The target is 30S ribosomal protein S16: MIEITYIDASKNERTVTFESYKDFERSQQACLIGVADYYPVQKLTYKGHNLDYHGTYGDIFFYLMKQDLSQYN

The starting nanobody is: QLQLVESGGGLVQAGGSMRLSCAASGSIIGYAMGWHRQAPGKQRELVAAIFSTRIYYDDSVKGRFTISRDNTKNTVYLQMNSLKVEDTAVYYCARYDGFSPSDAYWGQGTQVTVSS

Predicted structure:
């Protein structure tokens, strides 16, 4: 599970969680408009571990693909 | 369980082109798919990934490689153009069932060798 805290266009802090890349894709298809790629991310965790990510929502999933997340098992 | 079989590798001269295929024994619909490569003495590295409508390329291959998918054939492709000697590696296909590499299905790999 990942947890993502981001700032939306109204300056509100929002939190979403996903179990997998497939879970993320399903959430995007269930919404007419998904979370915008340019929204800044305040916090990104994997299994409760802070990943020290400093970027936008749209870059998260490729960031995760480059990480060795098995170290947090 | 799920099997991924890469094909299309071989020997090619620098500047040439090659197309890799990854055939899955099950559905790839809704899954992130990726190509990784591992050169001798190096760690396996992500080359390209396709995830919903999003496509990622490593900076070293951007503009030269194109990832695509055919969901009706359960197949992912990697079109490699303007090949360089440094592209020589075993290329692996992956289907990501989670976020960790340990949650992915991996193929056995196909050798790509680029000669000068």
């Amino acid at each position: 599970m990942i947890e993502i805290t981001y700032i939306d266009a109204s300056k509100n802090e929002r939190t979403v969680t996903f179990e997998s890349y497939k879970d993320f894709e399903r959430s995007q298809q269930a919404c007419l408009i998904g979370v915008a790629d340019y929204y800044p991310v305040q916090k990104l965790t994997y299994k409760g571990h802070n990943l020290d990510y400093h970027g936008t929502y749209g870059d998260i999933f490729f960031y995760l693909m480059k990480q060795d997340l098995s170290q947090y098992n | 369980q799920l099997q991924l079989v890469e094909s299309g590798g071989g020997l090619v001269q620098a500047g040439g082109s090659m197309r890799l295929s990854c055939a899955a024994s099950g559905s790839i619909i809704g899954y992130a798919m990726g190509w990784h490569r591992q050169a001798p003495g190096k760690q396996r590295e992500l080359v390209a990934a396709i995830f919903s409508t999003r496509i990622y390329y490593d900076d070293s291959v951007k503009g030269r490689f194109t990832i695509s998918r055919d969901n009706t054939k359960n197949t992912v492709y990697l079109q490699m153009n303007s090949l360089k000697v440094e592209d020589t590696a075993v290329y692996y296909c992956a289907r990501y069932d989670g976020f960790s590499p340990s949650d992915a299905y991996w193929g056995q790999g196909t050798q790509v060798t680029v000669s000068s």

Every structure and binding effect here is computed, and none was measured.

Owing to F51I+R54F, the complex is predicted to weaken. Both mutations are in the binder's CDR2, where Phe51 rests against target Tyr21, Phe24 and Phe61, and Arg54 touches target Phe24 and Phe62 while forming a salt bridge with Asp37. Isoleucine removes a ring and phenylalanine removes the charge, so either could be costly. The mutant has no reliable pose to settle which.

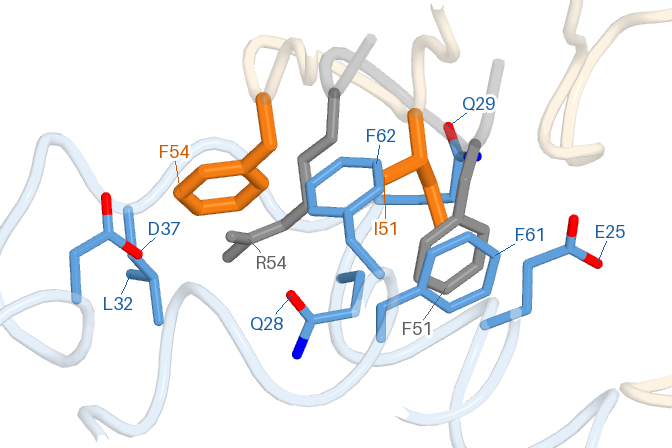
F51I+R54F near target Asp37, Phe61 and Phe62, with old side chains in gray, new ones in orange and target residues in blue. Each close-up shows one of several predicted models, with close polar atoms joined by dashes; the text goes by what most predictions agree on, which may be fewer bonds.

R54N+G98N makes predicted binding weaker. Asparagine is short and neutral, so it cannot replace the salt bridge to target Asp37. In CDR3, Gly98 only grazes target Glu19, Ser20 and Tyr21. A side chain there might crowd the loop, but the new contacts are too uncertain to tell.

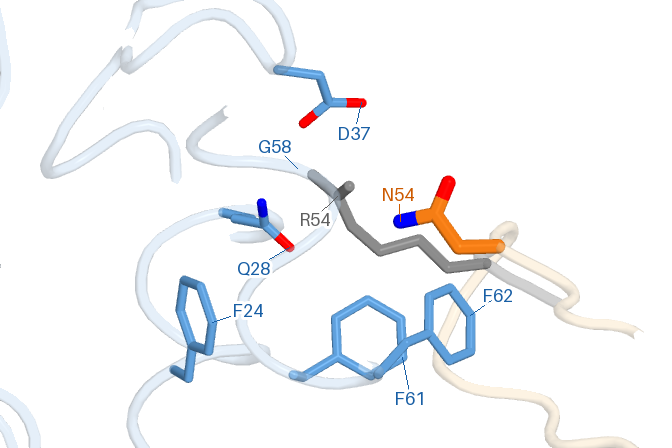
R54N beside target Gln28, Asp37 and Phe62.

When introduced into the starting binder, F51V+R54H is expected to impair binding. Valine offers the target's aromatic patch much less surface than Phe51, and histidine, shorter than arginine and mostly uncharged, is probably a poor partner for target Asp37. No dependable binding mode emerges.

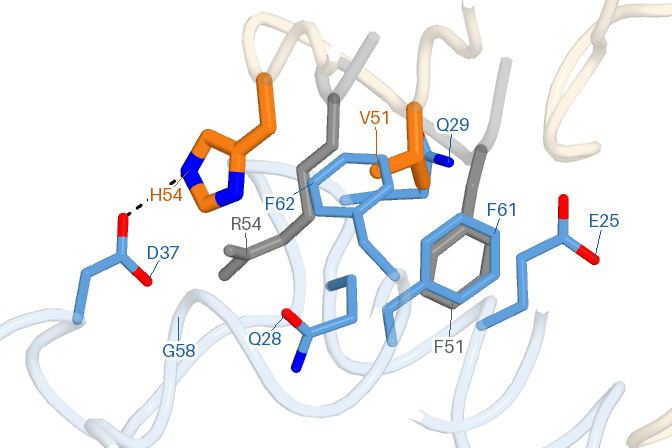
F51V+R54H with target Asp37, Phe61 and Phe62.

R54F+Y56S, compared with the working design (still the starting sequence), is predicted to reduce affinity. Tyr56 in CDR2 lies against target Phe62 and Lys66 and hydrogen-bonds to the lysine. Serine keeps a hydroxyl but lacks the ring and the reach. The mutant's placement is uncertain, though it plausibly gives up this packing along with the salt bridge.

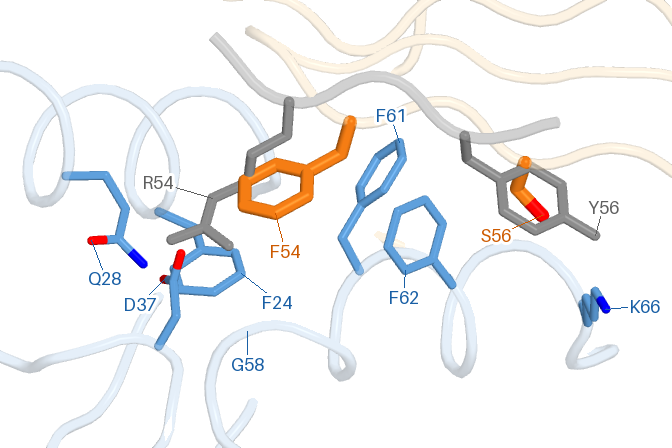
R54F+Y56S near target Asp37, Phe62 and Lys66.

With R54S+Y96T, the modelled complex weakens greatly and has no trustworthy pose. Tyr96 in CDR3 normally contacts target Tyr21 and Met65. Putting small polar residues in place of large ones likely strips contact from both loops at once.

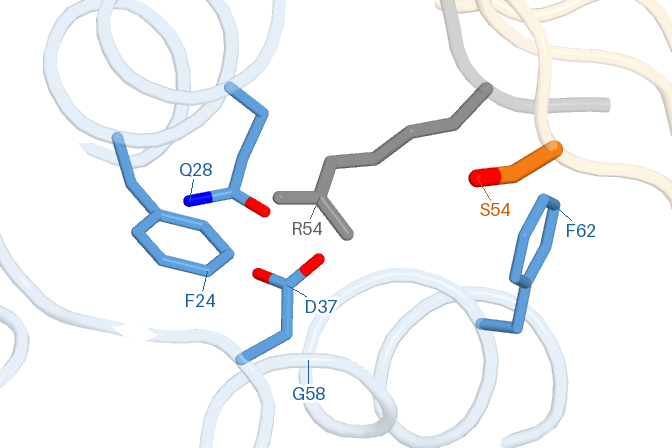
R54S beside target Phe24, Asp37 and Phe62.

F51Y+F99W makes computed binding weaker. Phe99 in CDR3 nestles among target Ile2, the stretch from Phe18 to Tyr21, Phe61 and Leu64. Both replacements stay aromatic but add bulk and a polar group. Aromatic character alone seems insufficient, although without a reliable pose neither mutation can be singled out.

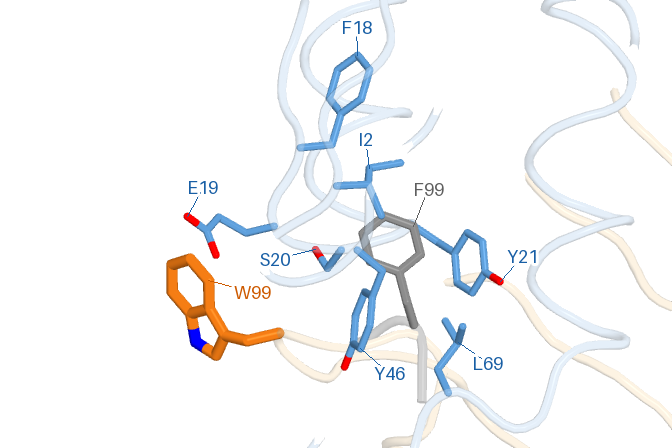
F99W laid onto the earlier design's pose, among target Ile2, Phe18 and Tyr21.

Introducing F51L+Y56F improves predicted binding, and this mutant becomes the working design. Leu51 keeps target Tyr21 and Phe61 and trades Phe24 for Glu25. Phe56 gives up the hydrogen bond to target Lys66 and lies against Phe61 and Phe62. Binder Arg54 gains contact with target Phe61 and a hydrogen bond to the Gly58 backbone, while binder Phe99 loses touch with Phe61. A flexible leucine and a nonpolar ring may let CDR2 settle better on the target's aromatic helix, but the credit belongs to the pair.

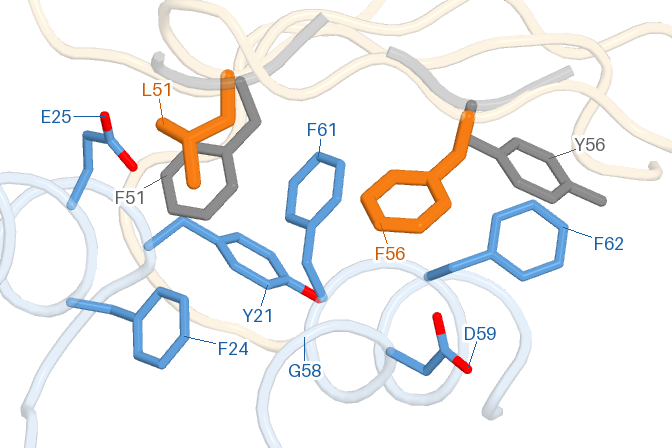
F51L+Y56F against target Tyr21, Glu25, Phe61 and Phe62.

L51Y+R54H, compared with the new working design, is predicted to reduce affinity. Tyr51 hydrogen-bonds to target Gln28 and touches Phe61 and Phe62. His54, however, only contacts target Phe62, whereas arginine made polar links to Gln28, Asp37 and the Gly58 backbone. Binder Tyr96 also loses target Tyr21. The new hydrogen bond apparently cannot repay those losses.

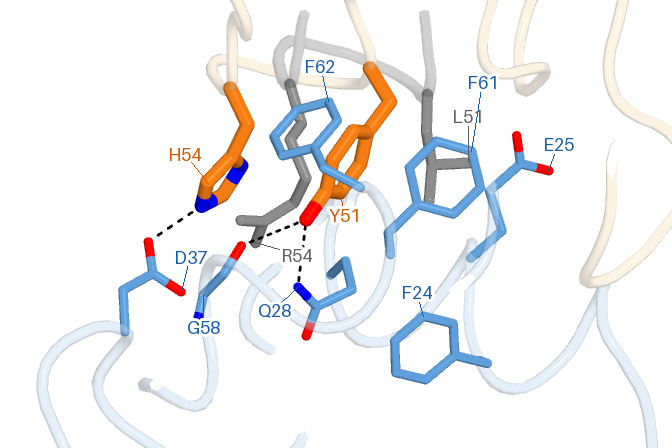
L51Y+R54H near target Gln28, Asp37 and Phe62.

Owing to L51G+F99K, the predicted complex weakens sharply, with no credible pose. Glycine deletes the side chain that met target Tyr21, Glu25 and Phe61. Lysine brings a charge to the largely nonpolar site around target Ile2 and Leu64, where burying it would probably be expensive.

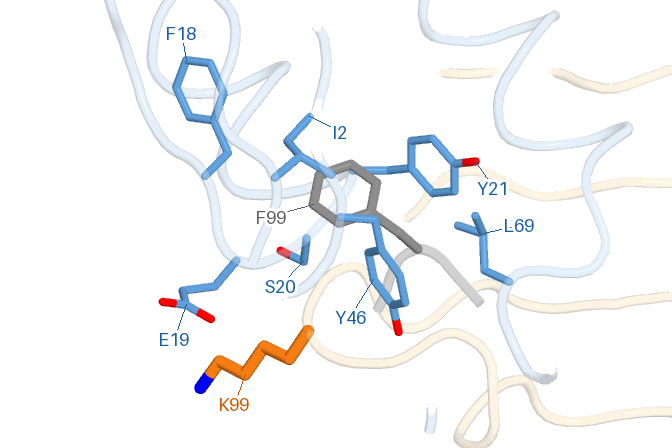
F99K laid onto the earlier design's pose, near target Ile2, Tyr21 and Leu69.

L51H+F99V makes modelled binding much weaker. The new contacts cannot be read with confidence, but histidine is more polar than leucine, and valine is likely too short to fill the space Phe99 occupies.

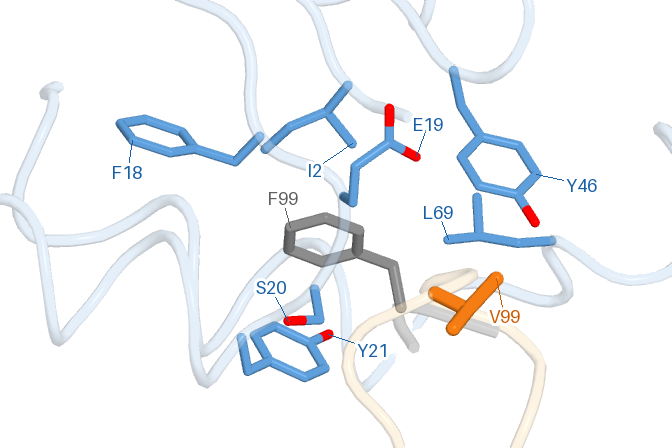
F99V overlaid on the earlier design's pose, with target Ile2, Phe18 and Tyr21.

In this binder, Y31E+L51R is expected to impair binding severely. Tyr31 in CDR1 leans on target Lys22, and Leu51 touches target Glu25, so on paper each new charge has an opposite partner. Yet no convincing pose forms. The nonpolar packing at these positions may be worth more than the potential salt bridges.

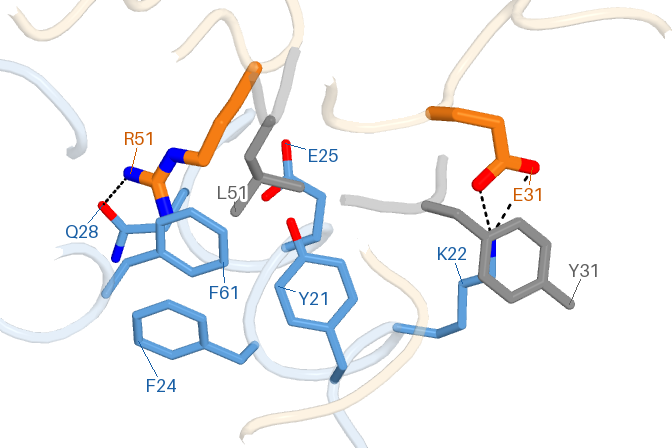
Y31E+L51R beside target Lys22, Glu25 and Phe61.

F99Y+S100L, relative to the working design, is predicted to reduce affinity greatly. The binder shifts, and Tyr99 leaves the phenylalanine's site to rest on target Lys22. Ser100 had touched target Leu69 and hydrogen-bonded to the Ser70 backbone, while Leu100 merely brushes target Tyr21 and Tyr46. New contacts form with target Phe62 and Lys66, but apparently do not make up for unseating CDR3.

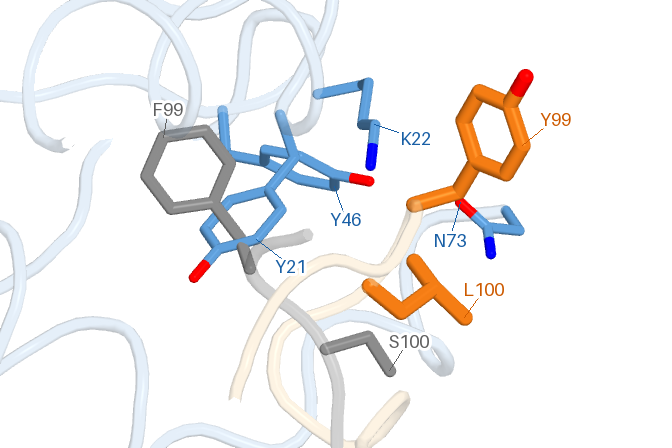
F99Y+S100L near target Tyr21, Lys22 and Tyr46, with the old binder laid onto the new pose.

With F99Q+D103F, the computed complex weakens. Gln99 hardly reaches target Tyr21, and Phe103 in CDR3 finds no steady partner where aspartate had only skimmed target Tyr46. The pose moves, gaining contacts with target Gln28, Gln29 and Phe62, but binder Tyr31 loses target Lys22, and binder Ala32 and Leu51 lose target Tyr21. Removal of the Phe99 ring is the likelier cause.

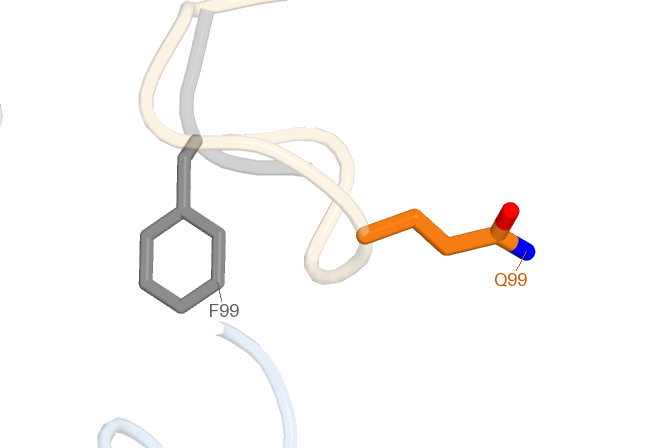
F99Q, with the old binder laid onto the new pose.

L51Y+F99P makes predicted binding far weaker and leaves the pose unresolved. Proline both removes the aromatic ring and constrains the CDR3 backbone. L51Y did less harm when paired with R54H, which points toward the proline without isolating it.

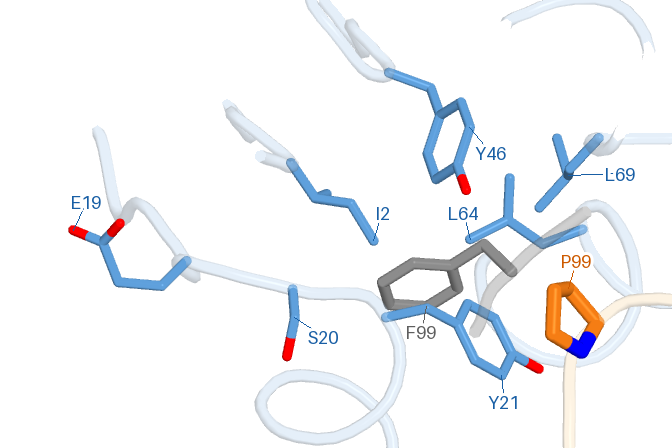
F99P among target Ile2, Tyr21 and Leu64.

When introduced together, R54T+D97Q strongly impair modelled binding, and no reliable pose remains. Threonine has neither the length nor the charge to reproduce arginine's links to target Gln28, Asp37 and Gly58. Asp97 in CDR3 scarcely meets target Ser20, so its contacts do not explain why the drop is so large.

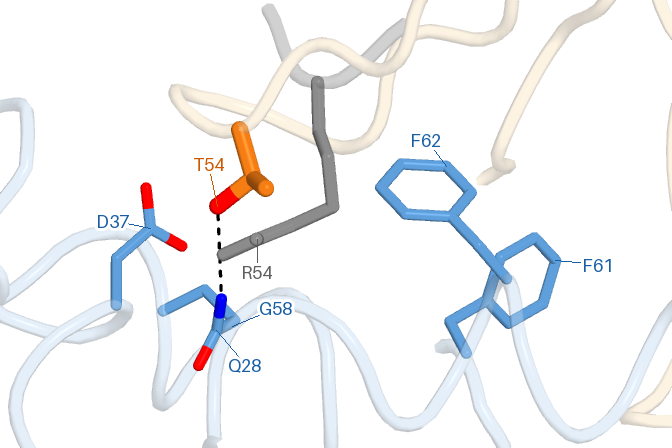
R54T beside target Gln28, Asp37 and Gly58.

R54E+S100G, compared with the working design, is expected to reduce affinity. Glu54 puts a negative charge near target Asp37, presumably turning attraction into repulsion, and Gly100 loses the hydrogen bond to the target's Ser70 backbone. Binder Ser52 picks up hydrogen bonds to target Glu25 and Gln29, but these seem not to compensate.

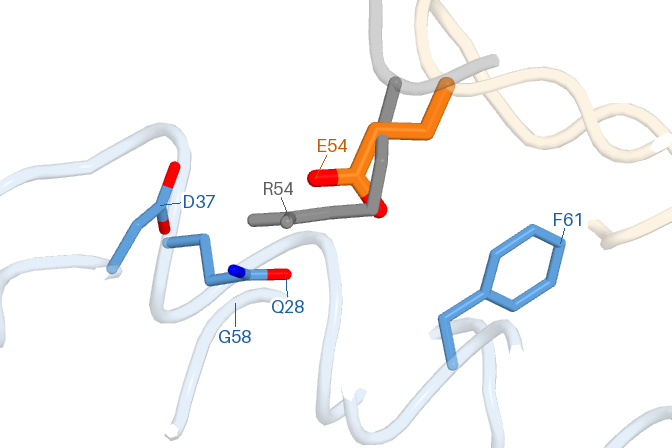
R54E near target Gln28, Asp37 and Phe61.

Owing to Y96I+D97E, the predicted complex strengthens greatly, and both mutations join the working design. Ile96 touches the same target residues as the tyrosine, Tyr21 and Met65, while Glu97 only grazes target Tyr21. The binder as a whole shifts: its Gly30 backbone hydrogen-bonds to target Gln29, framework Leu46 reaches target Lys66, and Ala49 moves from target Met65 to Phe62. Binder Tyr31 and Ala32 release target Lys22 and Tyr21. A more compact hydrophobe at 96 may permit this seating, though the local contacts hardly explain the gain and Glu97 could contribute.

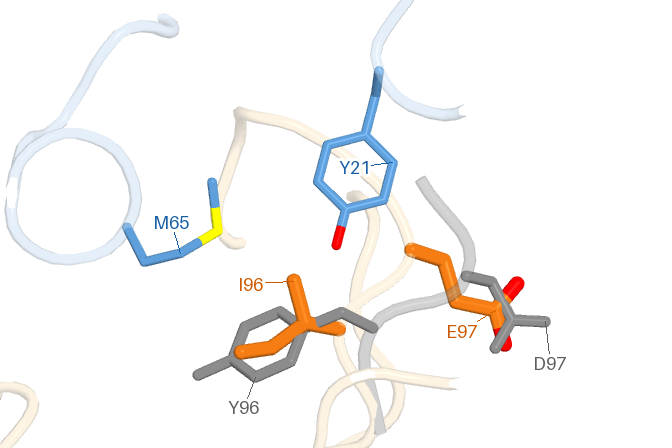
Y96I+D97E by target Tyr21 and Met65, with the old binder laid onto the new pose.

G30S+I96G makes computed binding weaker. Ser30 in CDR1 keeps the backbone hydrogen bond to target Gln29, but Gly96 loses the packing against target Tyr21 and Met65. Binder Arg54 also exchanges hydrogen bonds to target Gln28 and Gly58 for packing against Gln28 and Phe62. The missing isoleucine side chain is the more plausible cause.

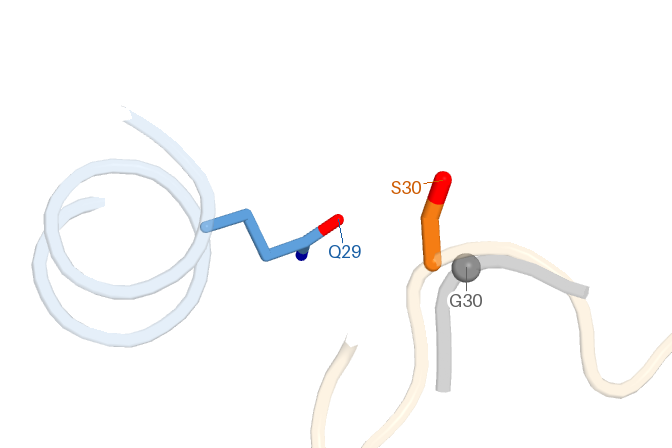
G30S beside target Gln29.

The best design overall carries F51L+Y56F+Y96I+D97E and is predicted to bind far better than the starting nanobody.

Its sequence is: QLQLVESGGGLVQAGGSMRLSCAASGSIIGYAMGWHRQAPGKQRELVAAILSTRIFYDDSVKGRFTISRDNTKNTVYLQMNSLKVEDTAVYYCARIEGFSPSDAYWGQGTQVTVSS

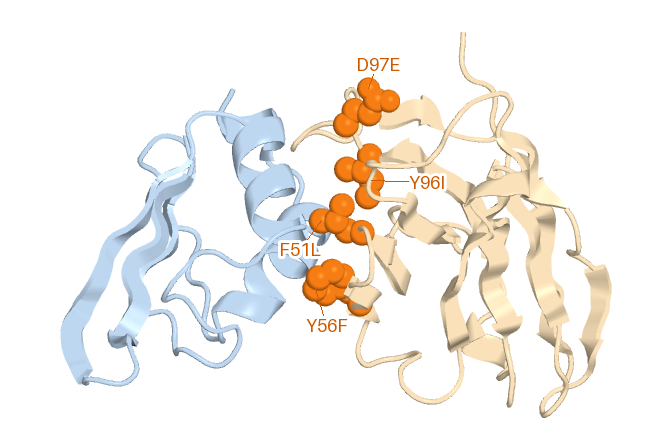
The final complex, with the target in pale blue, the binder in pale orange and side chains that differ from the start as orange spheres.

For this target, the predictions favor nonpolar packing across its helices, supported by a few polar links. Keep binder Phe99, which ends up among target Ile2, Tyr21, Phe24, Tyr46, Met65 and Leu69. Keep binder Arg54 too, whose length and charge suit target Asp37, Gln28 and the Gly58 backbone. Every mutant replacing either fares worse, although each also carries a second mutation.

The favored binder also has leucine at 51 against target Glu25, Gln28, Gln29 and Phe61, phenylalanine at 56 on target Phe61 and Phe62, and isoleucine at 96 on target Tyr21 and Met65, accompanied by glutamate at 97. Binder Leu46 and Ala49 help cover target Phe62, while the Gly30 backbone bonds to target Gln29 and binder Asp58 forms a salt bridge with target Lys66. The predictions argue against polar or charged residues at 51, a short or acidic residue at 54, glycine or threonine at 96, and even close aromatic substitutes at 99.